How does a nanobody hold on to a protein surface that is greasy in one spot and charged in the next? The site here is made of strands and loops, with a helix alongside. Leucines, an isoleucine and prolines offer something to cover, while acidic side chains, an arginine and exposed strand backbone ask for charge and hydrogen bonds. A good binder has to satisfy both without burying a polar group that finds no partner.

The target is an archaeal endonuclease/exonuclease/phosphatase domain-containing protein. The binder is a nanobody that reaches it with its three variable loops, CDR1, CDR2 and CDR3. Every structure here is a computed model, and every effect on binding is a computed score, not a laboratory measurement. Residues are numbered sequentially along each chain, not by an antibody scheme.

Target sequence: MKILNWNTHPNNNRTSQALSMFEDLDPDIITLQEVSQEFSQEIELYAKDKSLHVNLTLDWIRRGKPYYLVTILKDIPLETKDLLYRTRRNGLLSKALGWKETLNYSVAELEAQTIINGHLEHHAGPITRRRQLDEMLAQLGDDTNILGVDLNQWFPFEKKSNKRLLRKHNLTDIVRGRTVSNGLCLDGIIVSEDLAQLEYDFEKQFRHGSDHYPLFVEFYD
Starting nanobody sequence: DVQLVESGGGSVQAGGSLRLSCAASGKDLNLLLMGWFRQAPGKEREGVAAGLTYSGSTYYADSVKGRFTVSLDNAENTVYLQMNSLKPEDTALYYCAASRSATTHRLDPRFLAYWGQGTQVTVSS

The two are predicted to dock like this:
């Protein structure tokens, strides 16, 4: 099983290289955050050509510009859900301050896996982000869970706290090292223990116009 | 917290026209896909037509292409279905549906989160 998780950055201008990376790696699951409308249109054309399933939902809006969460799958899901975080900044206040408005996360249910694509609120405090993570974890399925996420865990205590929370849910973040060019570890590939116990190769890819590294993992039976 | 209200159903003779409308209301709408589905007696619910709010792209079932037109008014969170050249086979309960997501399978009812109560369309021969 091959998984790619990536915050693509709102101003990414290397989208043709990004699509070439998707083709070369041939992931079973792709979770993307901060996808521009222009890049989402390129992804839809790519996915149509490759007979891939795409789910696109609103990540955030700022000053009338929307940015998307995109989940790309080889299989047609049995069900999808796109959920607003109940815990987030007040939308009217965020609009008045010119901050990001409306944050969703997405859930796709396959025959044997649950896929979650998430992006915790950047300009929120750590308590708000932790509650948003709790909301995502309430959507875990009974089988194998796979989360492609940008946790925005800016503080070292956040990363430690999140690791403890994930362990309580029998989940492991397999990502190692920095995930952002500034040296932070904000992004994760979080999997159930049955996947975490397999042999796997984790690799950061070339950034292709993002400040975040594309995160790639291959699990072996 | 998303409410969909359909209107414009009714009875017409074959070859006639009807226009359906559906208004969405609620908090934090941000709907990406809005569309029309129908269910005839003894049949499964099927996709009729849908539109993407962010691109304006539209999609149609083969059985209605060239006769039906879906259109969107994003400012009013409203979707319309113009039905021309109606046939008795178009007789069904017509549902408005919407989602905060846009899936590749635009006309698959599995991927629509919000549904109206339906409006009856009857086409007599």
């Amino acid at each position: 099983m091959k998984i790619l998780n990536w915050n693509t950055h709102p101003n990414n201008n290397r989208t043709s290289q990004a699509l070439s990376m998707f083709e070369d790696l041939d992931p079973d699951i792709i979770t993307l955050q901060e996808v521009s409308q222009e890049f989402s249109q390129e992804i839809e054309l790519y996915a149509k050509d490759k007979s891939l399933h795409v789910n696109l939902t609103l990540d955030w809006i700022r000053r009338g510009k929307p940015y998307y969460l995109v989940t790309i799958l080889k299989d047609i899901p049995l069900e999808t859900k796109d959920l607003l975080y109940r815990t987030r900044r007040n939308g009217l206040l965020s609009k008045a301050l010119g901050w990001k408005e409306t944050l969703n996360y997405s859930v796709a249910e396959l025959e044997a896996q649950t896929i979650i694509n998430g992006h915790l609120e950047h300009h929120a405090g750590p308590i708000t982000r932790r509650r948003q993570l709790d909301e995502m974890l309430a959507q875990l399925g009974d089988d194998t869970n796979i989360l492609g996420v940008d946790l925005n865990q800016w503080f070292p205590f956040e990363k430690k706290s999140n690791k403890r929370l994930l362990r309580k849910h029998n989940l492991t973040d397999i990502v190692r090292g920095r995930t952002v060019s500034n040296g932070l570890c904000l992004d994760g590939i979080i999997v159930s223990e049955d996947l975490a116990q397999l042999e796997y190769d984790f690799e950061k890819q070339f950034r292709h116009g993002s400040d975040h590294y594309p995160l790639f993992v291959e699990f072996y039976d | 917290d998303v409410q969909l209200v359909e209107s414009g159903g009714g009875s017409v003779q074959a070859g006639g026209s009807l226009r359906l409308s559906c208004a969405a209301s609620g908090k934090d709408l941000n709907l990406l896909l809005m569309g029309w589905f129908r269910q005839a007696p003894g049949k499964e619910r099927e996709g009729v037509a849908a539109g993407l709010t962010y691109s304006g792209s539209t999609y149609y079932a083969d059985s209605v292409k060239g006769r039906f037109t879906v259109s969107l008014d994003n400012a009013e969170n409203t979707v319309y279905l113009q039905m021309n050249s109606l046939k008795p086979e178009d007789t069904a309960l017509y549902y408005c549906a919407a989602s905060r997501s846009a899936t590749t399978h635009r006309l698959d009812p599995r991927f629509l989160a919000y549904w109206g109560q339906g409006t009856q369309v009857t086409v007599s021969s």

Each round changes one or two binder residues in the running best, which is at first the starting nanobody.

What happens in round 1 if two polar or charged contacts are trimmed at once, with D28T+Y54N? In CDR1, Asp28 forms a salt bridge with target Arg88 and lies against Leu84. In CDR2, Tyr54 touches Leu56, hydrogen-bonds to Glu44 through its side chain, and to Gln37 through its backbone.

Prediction: the pair is predicted to bind much more weakly, so the starting design remains the running best. The model finds no reliable placement for either new residue, which leaves no contacts to interpret. Losing the aromatic ring at 54 may contribute, but the pair cannot show which substitution matters.

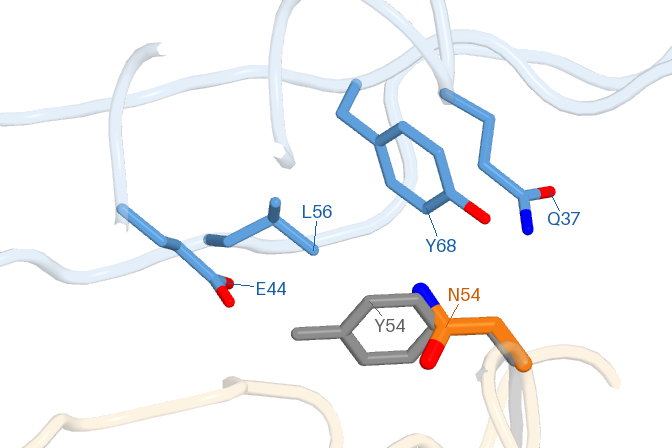
Y54N laid onto the earlier design's pose, near target Gln37, Glu44, Leu56 and Tyr68, with the old side chain gray, the new one orange and the target's residues blue. Only one of the repeated predictions is pictured each time, with dashes for its possible hydrogen bonds; the text follows the consensus of the predictions, so the two can differ.

Can a short side chain replace a long, charged one in CDR3? Round 2 tries R100S. Arg100 lies against target Leu84, and its backbone hydrogen-bonds to Thr57.

Prediction: predicted affinity falls sharply, and the running best is unchanged. Ser100 has no dependable modelled position. A likely reason is size: serine is too short to replace arginine's reach across this surface.

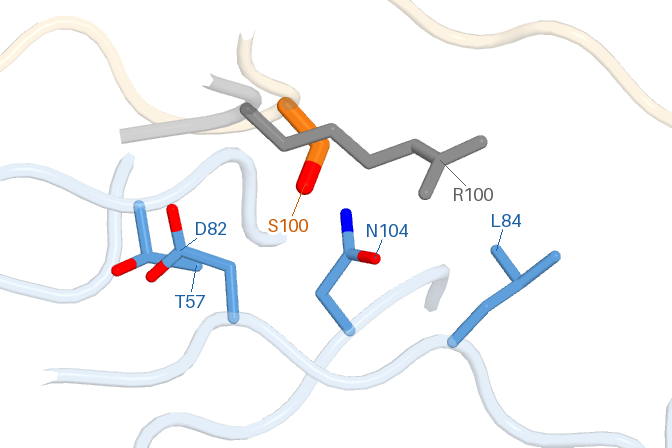
R100S, with target Thr57, Asp82, Leu84 and Asn104.

Would a larger ring in CDR2 and a longer polar side chain in CDR3 help? Round 3 combines Y54W+T104Q. Tyr54 has the contacts described in round 1. Thr104 pairs backbone to backbone with target Val54, and its side chain also hydrogen-bonds to that residue's backbone.

Prediction: the predicted effect is close to nil, and the substitutions are not kept. Trp54 moves onto Leu58, Ile61 and Pro66, giving up the bonds to Gln37 and Glu44. Gln104 keeps the backbone pairing, reaches the backbone of Leu52 and Val54 with its side chain, and touches His53. The new greasy contact may offset the lost hydrogen bonds, though the pair hides the separate effects.

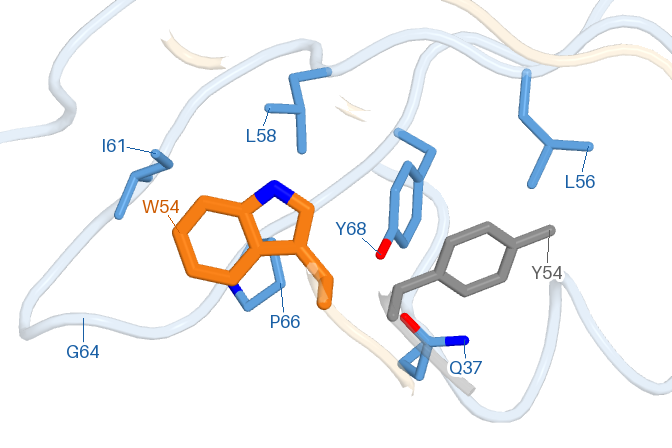
Y54W, with target Gln37, Leu56, Leu58, Ile61, Gly64, Pro66 and Tyr68.

What does the hydroxyl of Tyr54 contribute? Round 4 removes just that group with Y54F, putting at stake the side-chain hydrogen bond to target Glu44.

Prediction: this variant is expected to be a stronger binder, by a clear margin, and becomes the running best. Phe54 keeps its backbone bond to Gln37 and now covers Leu58, Ile61 and Pro66. Nearby, Ser101 gains contact with Thr57 and Thr104 with Val54, while Asn30 leaves Leu58 and Leu32 leaves Thr57. The likely reason is polarity: a purely greasy ring suits this greasy patch better than one carrying a hydroxyl.

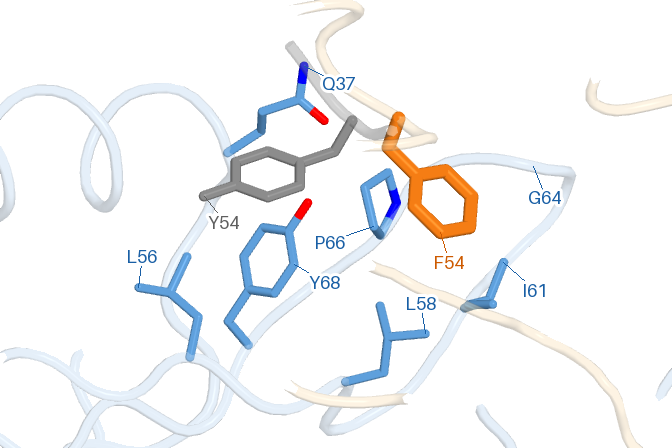
Y54F, with target Gln37, Leu56, Leu58, Ile61, Gly64, Pro66 and Tyr68.

Can two small alanines in CDR3 be traded for polar side chains? Round 5 tests A102Q+A113N. Ala102 pairs backbone to backbone with target Leu56, and Ala113 sits against Asp82.

Prediction: the pair scores level with the running best, which stays in place. Gln102 keeps the backbone pairing, touches Leu56 and adds a hydrogen bond to Glu44. Asn113 bonds to the backbone of Thr80 instead of resting on Asp82. Small shifts elsewhere, including Phe111 leaving Glu79, may cancel these gains.

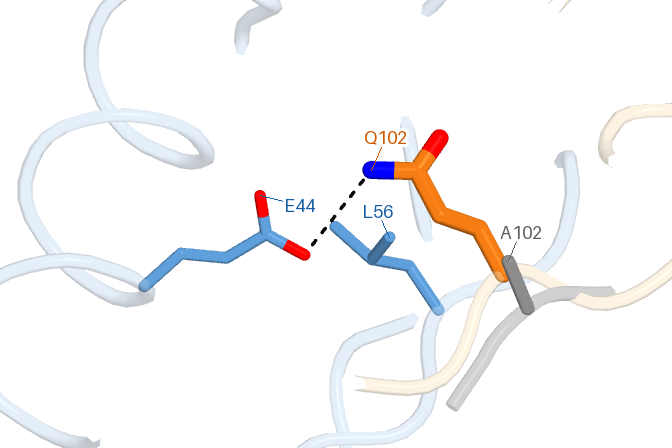
A102Q, with target Glu44 and Leu56.

Does crowding more side chain around an acidic target residue pay off? Round 6 makes S99Y+Y114R. Ser99 hydrogen-bonds to target Asp82, while Tyr114 only grazes it.

Prediction: the pair is predicted to bind much more weakly and is dropped. Yet the model shows Tyr99 bonding to Thr80 and to the backbone of Thr80, Lys81 and Asp82, and Arg114 forming a salt bridge with Asp82. These contacts do not explain the fall, and the two substitutions cannot be separated.

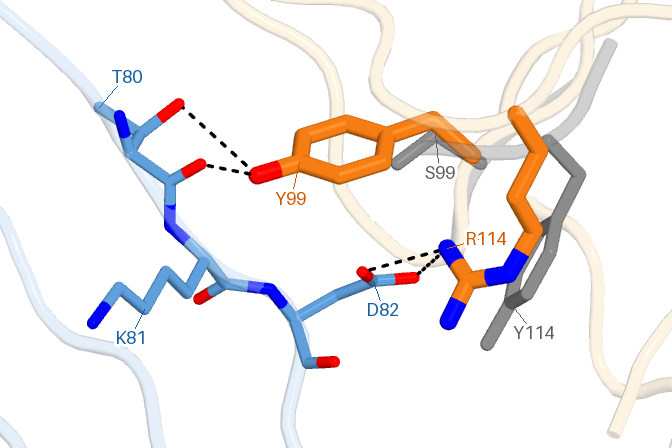
S99Y+Y114R, with target Thr80, Lys81 and Asp82.

Could a positive charge improve position 104? Round 7 is T104R. In the running best, Thr104 pairs with the backbone of target Val54, bonds to that backbone through its side chain too, and rests against the same residue.

Prediction: predicted affinity drops a long way, and Thr104 stays. Arg104 keeps the backbone pairing, but its side chain turns to the backbone of Leu52 and lies beside Lys48. Elsewhere, His105 loses Ile76 and Phe111 loses Glu79. Placing arginine next to a lysine brings like charges together, a plausible cause of the penalty.

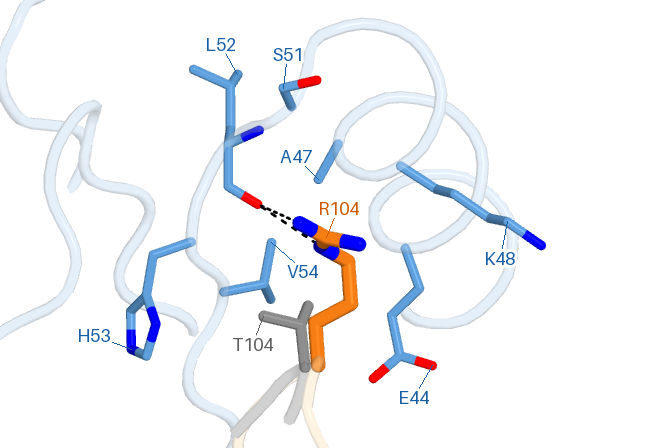
T104R, with target Glu44, Ala47, Lys48, Ser51, Leu52, His53 and Val54.

What if one CDR3 serine becomes acidic and another loses its side chain? Round 8 tries S99E+S101G. Ser99 hydrogen-bonds to target Asp82, and Ser101 rests on Thr57.

Prediction: the variant scores far below the running best, which is retained. Neither new residue settles into a trustworthy position. Glu99 would bring a negative charge towards Asp82, and repulsion is a reasonable suspicion, but S101G may share the blame.

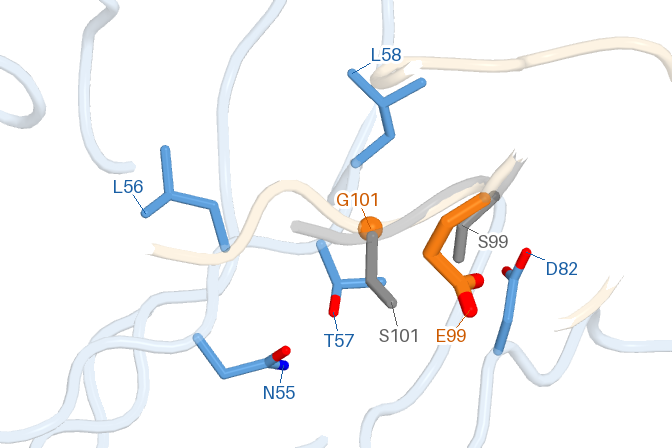
S99E+S101G laid onto the earlier design's pose, with target Asn55, Leu56, Thr57, Leu58 and Asp82.

Can an aromatic swap at 105 help, alongside a charge in CDR2? Round 9 combines T53R+H105Y. Binder Thr53 has no lasting contact with the target, and His105 sits on Ile76.

Prediction: the predicted effect is positive and clear, so this pair becomes the running best. Arg53 also lacks a lasting contact. Tyr105 covers both target His53 and Ile76, while Thr104 loses its packing against Val54. Tyrosine's larger ring may explain the wider coverage, but the gain belongs to the pair.

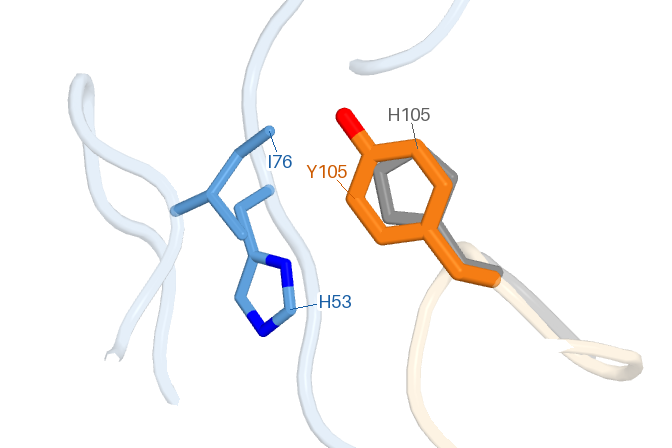
H105Y, with target His53 and Ile76.

Is the large ring at the end of CDR3 needed? Round 10 is Y114N, replacing a tyrosine that makes only marginal contact with target Asp82.

Prediction: no real change in predicted affinity, and Tyr114 is retained. Asn114 does form a hydrogen bond to Asp82. That bond may simply be offset by the cost of stripping water from two polar groups.

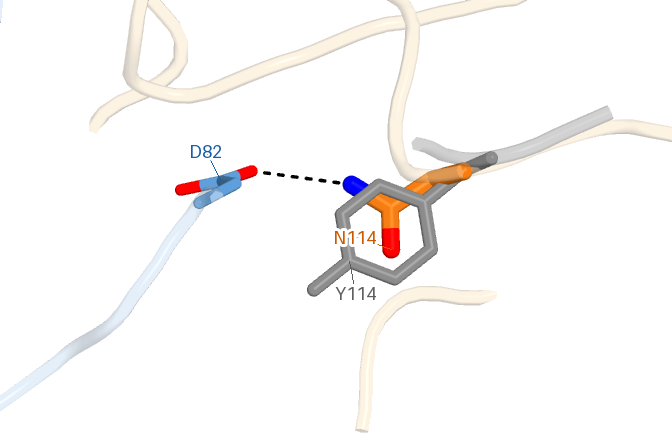
Y114N, with target Asp82.

How much does a salt bridge matter here? Round 11 tests R106N, removing the CDR3 arginine that pairs with target Glu44.

Prediction: the variant is expected to bind about as well as the running best, which does not change. Asn106 has no steady contact with the target, while Thr104 gains one with His53. The salt bridge probably contributes little overall, perhaps because charged groups must shed water to pair.

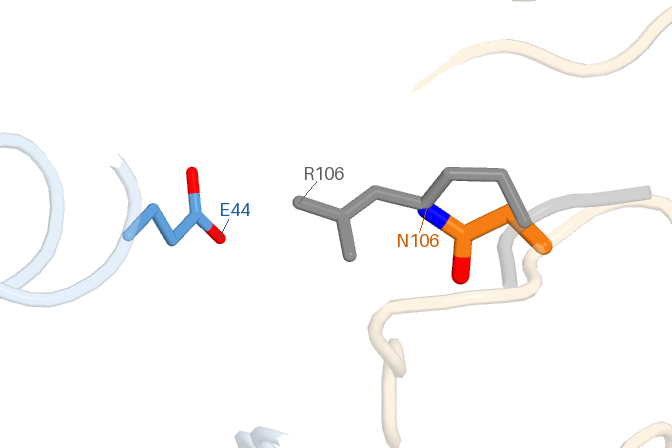
R106N, with target Glu44.

If a greasy side chain suits position 54, must it be aromatic? Round 12 puts the question directly with F54L. In the running best, Phe54 rests on target Leu58 and Pro66.

Prediction: F54L is predicted to bind far more weakly, and Phe54 stays. Leu54 touches the same two residues, so the list of contacts alone does not account for the loss. Leucine is smaller and has no ring, which probably makes it a poorer cover for this patch.

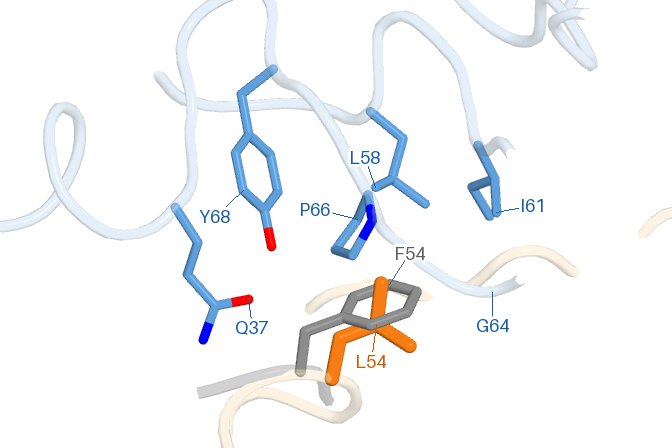
F54L, with target Gln37, Leu58, Ile61, Gly64, Pro66 and Tyr68.

Can two CDR3 side chains shrink to serine? Round 13 makes T103S+R110S. Thr103 rests on target His53, and Arg110 comes only marginally close to Ile76 and Pro77.

Prediction: the pair scores about even with the running best and is not adopted. Ser103 swaps its packing for a hydrogen bond to His53, Ser110 has no stable contact, and Phe54 gains Ile61. Serine's hydroxyl probably makes up for the methyl group lost at 103.

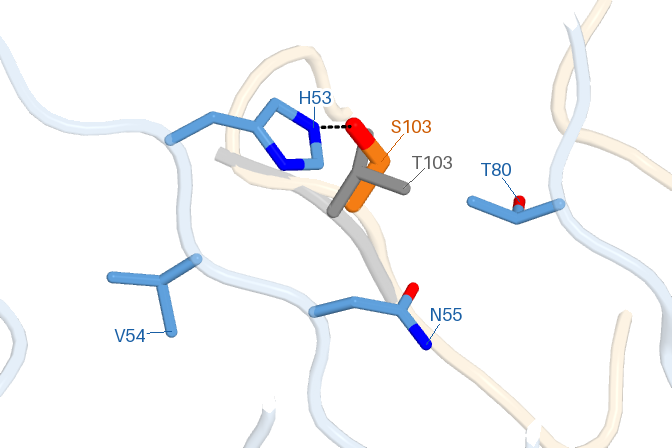
T103S, with target His53, Val54, Asn55 and Thr80.

Can the arginine at 100 effectively move one place along? Round 14 tries R100H+S101R. Arg100 lies against target Asp82 and bonds to it through its backbone, while Ser101 rests on Thr57.

Prediction: predicted affinity falls steeply, leaving the running best as it was. His100 pairs backbone to backbone with Leu58. Arg101 forms a salt bridge with Asp82, bonds to Thr80, and spreads over Thr57, Thr80 and Lys81. Such a rich set of contacts does not explain the drop, and the pair leaves the responsible substitution unknown.

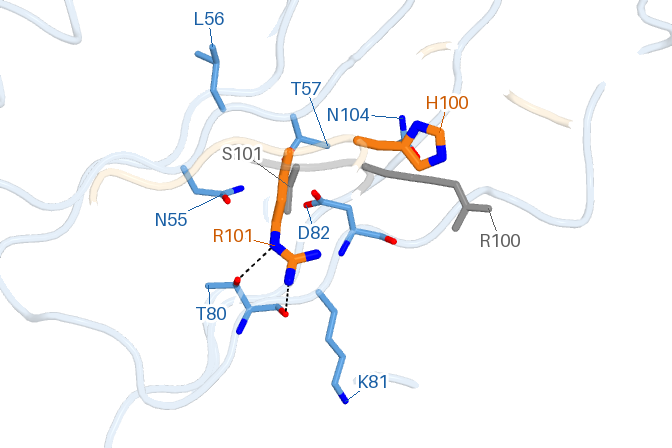
R100H+S101R, with target Asn55, Leu56, Thr57, Thr80, Lys81, Asp82 and Asn104.

Is there room for a large ring beside Phe54? Round 15 combines S55W+Y105H. Ser55 barely reaches target Gln37 and Gln41, and Tyr105 covers His53 and Ile76.

Prediction: the pair is predicted to bind more tightly, by a clear margin, and becomes the running best. Trp55 spreads over Gln37, Ser40, Gln41, Glu44 and Leu56, and hydrogen-bonds to Tyr68. His105 keeps Ile76 but loses His53. Phe54 regains its backbone bond to Gln37, and Thr104 its contact with Val54. Tryptophan's size and aromatic surface probably help, though Y105H changes at the same time.

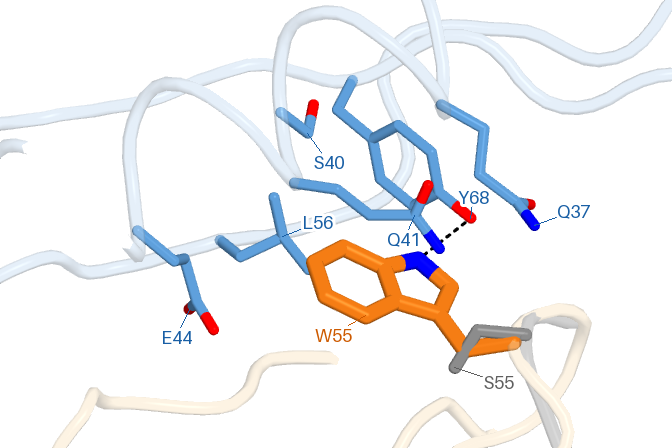
S55W, with target Gln37, Ser40, Gln41, Glu44, Leu56 and Tyr68.

Can a greasy residue stand in for the acid in CDR1? Round 16 tests D28L, giving up the salt bridge to target Arg88 and the packing on Leu84.

Prediction: predicted affinity holds steady, and Asp28 stays in the running best. Leu28 makes only slight contact with Leu84 and Arg88. As the loss of the charge pair costs so little, that pair probably adds little to the score.

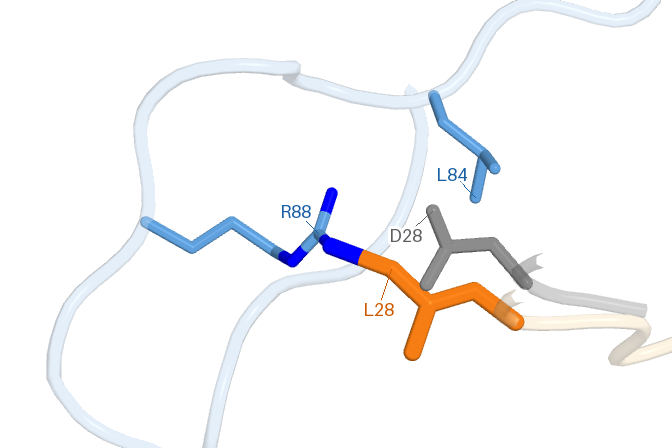
D28L, with target Leu84 and Arg88.

The overall best is therefore the design from round 15. It differs from the start by T53R, Y54F and S55W, with position 105 back to histidine, and it is predicted to bind far more tightly than the starting nanobody.

Final nanobody sequence: DVQLVESGGGSVQAGGSLRLSCAASGKDLNLLLMGWFRQAPGKEREGVAAGLRFWGSTYYADSVKGRFTVSLDNAENTVYLQMNSLKPEDTALYYCAASRSATTHRLDPRFLAYWGQGTQVTVSS

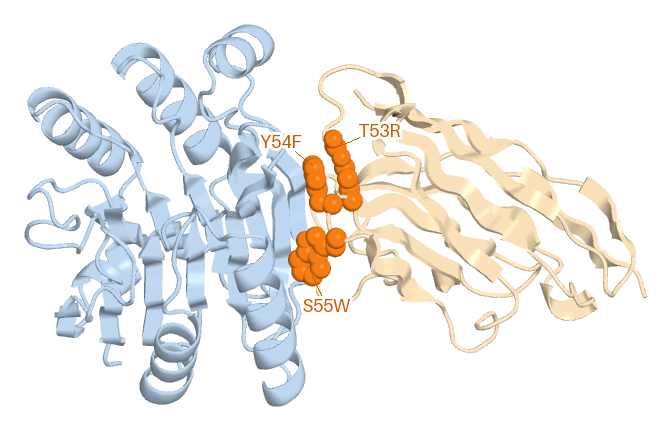
The whole final complex, with the target pale blue, the binder pale orange, and the side chains that differ from the start shown as orange spheres.

What does this target want from a binder? Above all, the predictions favor an aromatic side chain at 54, over Leu58 and Pro66. Phenylalanine does better than tyrosine and far better than leucine; tryptophan, tested only with T104Q, brings no gain over tyrosine. At 55, a broad tryptophan over Gln37, Gln41, Glu44 and Leu56 looks favorable, although it arrived together with Y105H.

In CDR3, the predictions favor keeping Arg100, since serine there is costly. They also favor a neutral side chain at 104 that keeps the backbone pairing with Val54: arginine, close to Lys48, is heavily penalized, while glutamine is tolerated alongside Y54W. Ser99 and Ser101 are best left alone for now, because every pair that changed them fell sharply, though none shows which partner was at fault. Position 103 accepts a small polar residue, and 102 holds its backbone pairing with Leu56 even with a longer side chain.

Some positions look forgiving. Losing the salt bridges from Asp28 or Arg106 changes little, as does replacing Tyr114 with asparagine. Position 105 is unsettled: tyrosine and histidine each arrived in a pair that improved.

What to avoid is shrinking the ring at 54, adding positive charge near Lys48, and treating extra contacts as proof of better binding. Several variants with rich modelled contacts around Asp82 still scored far lower.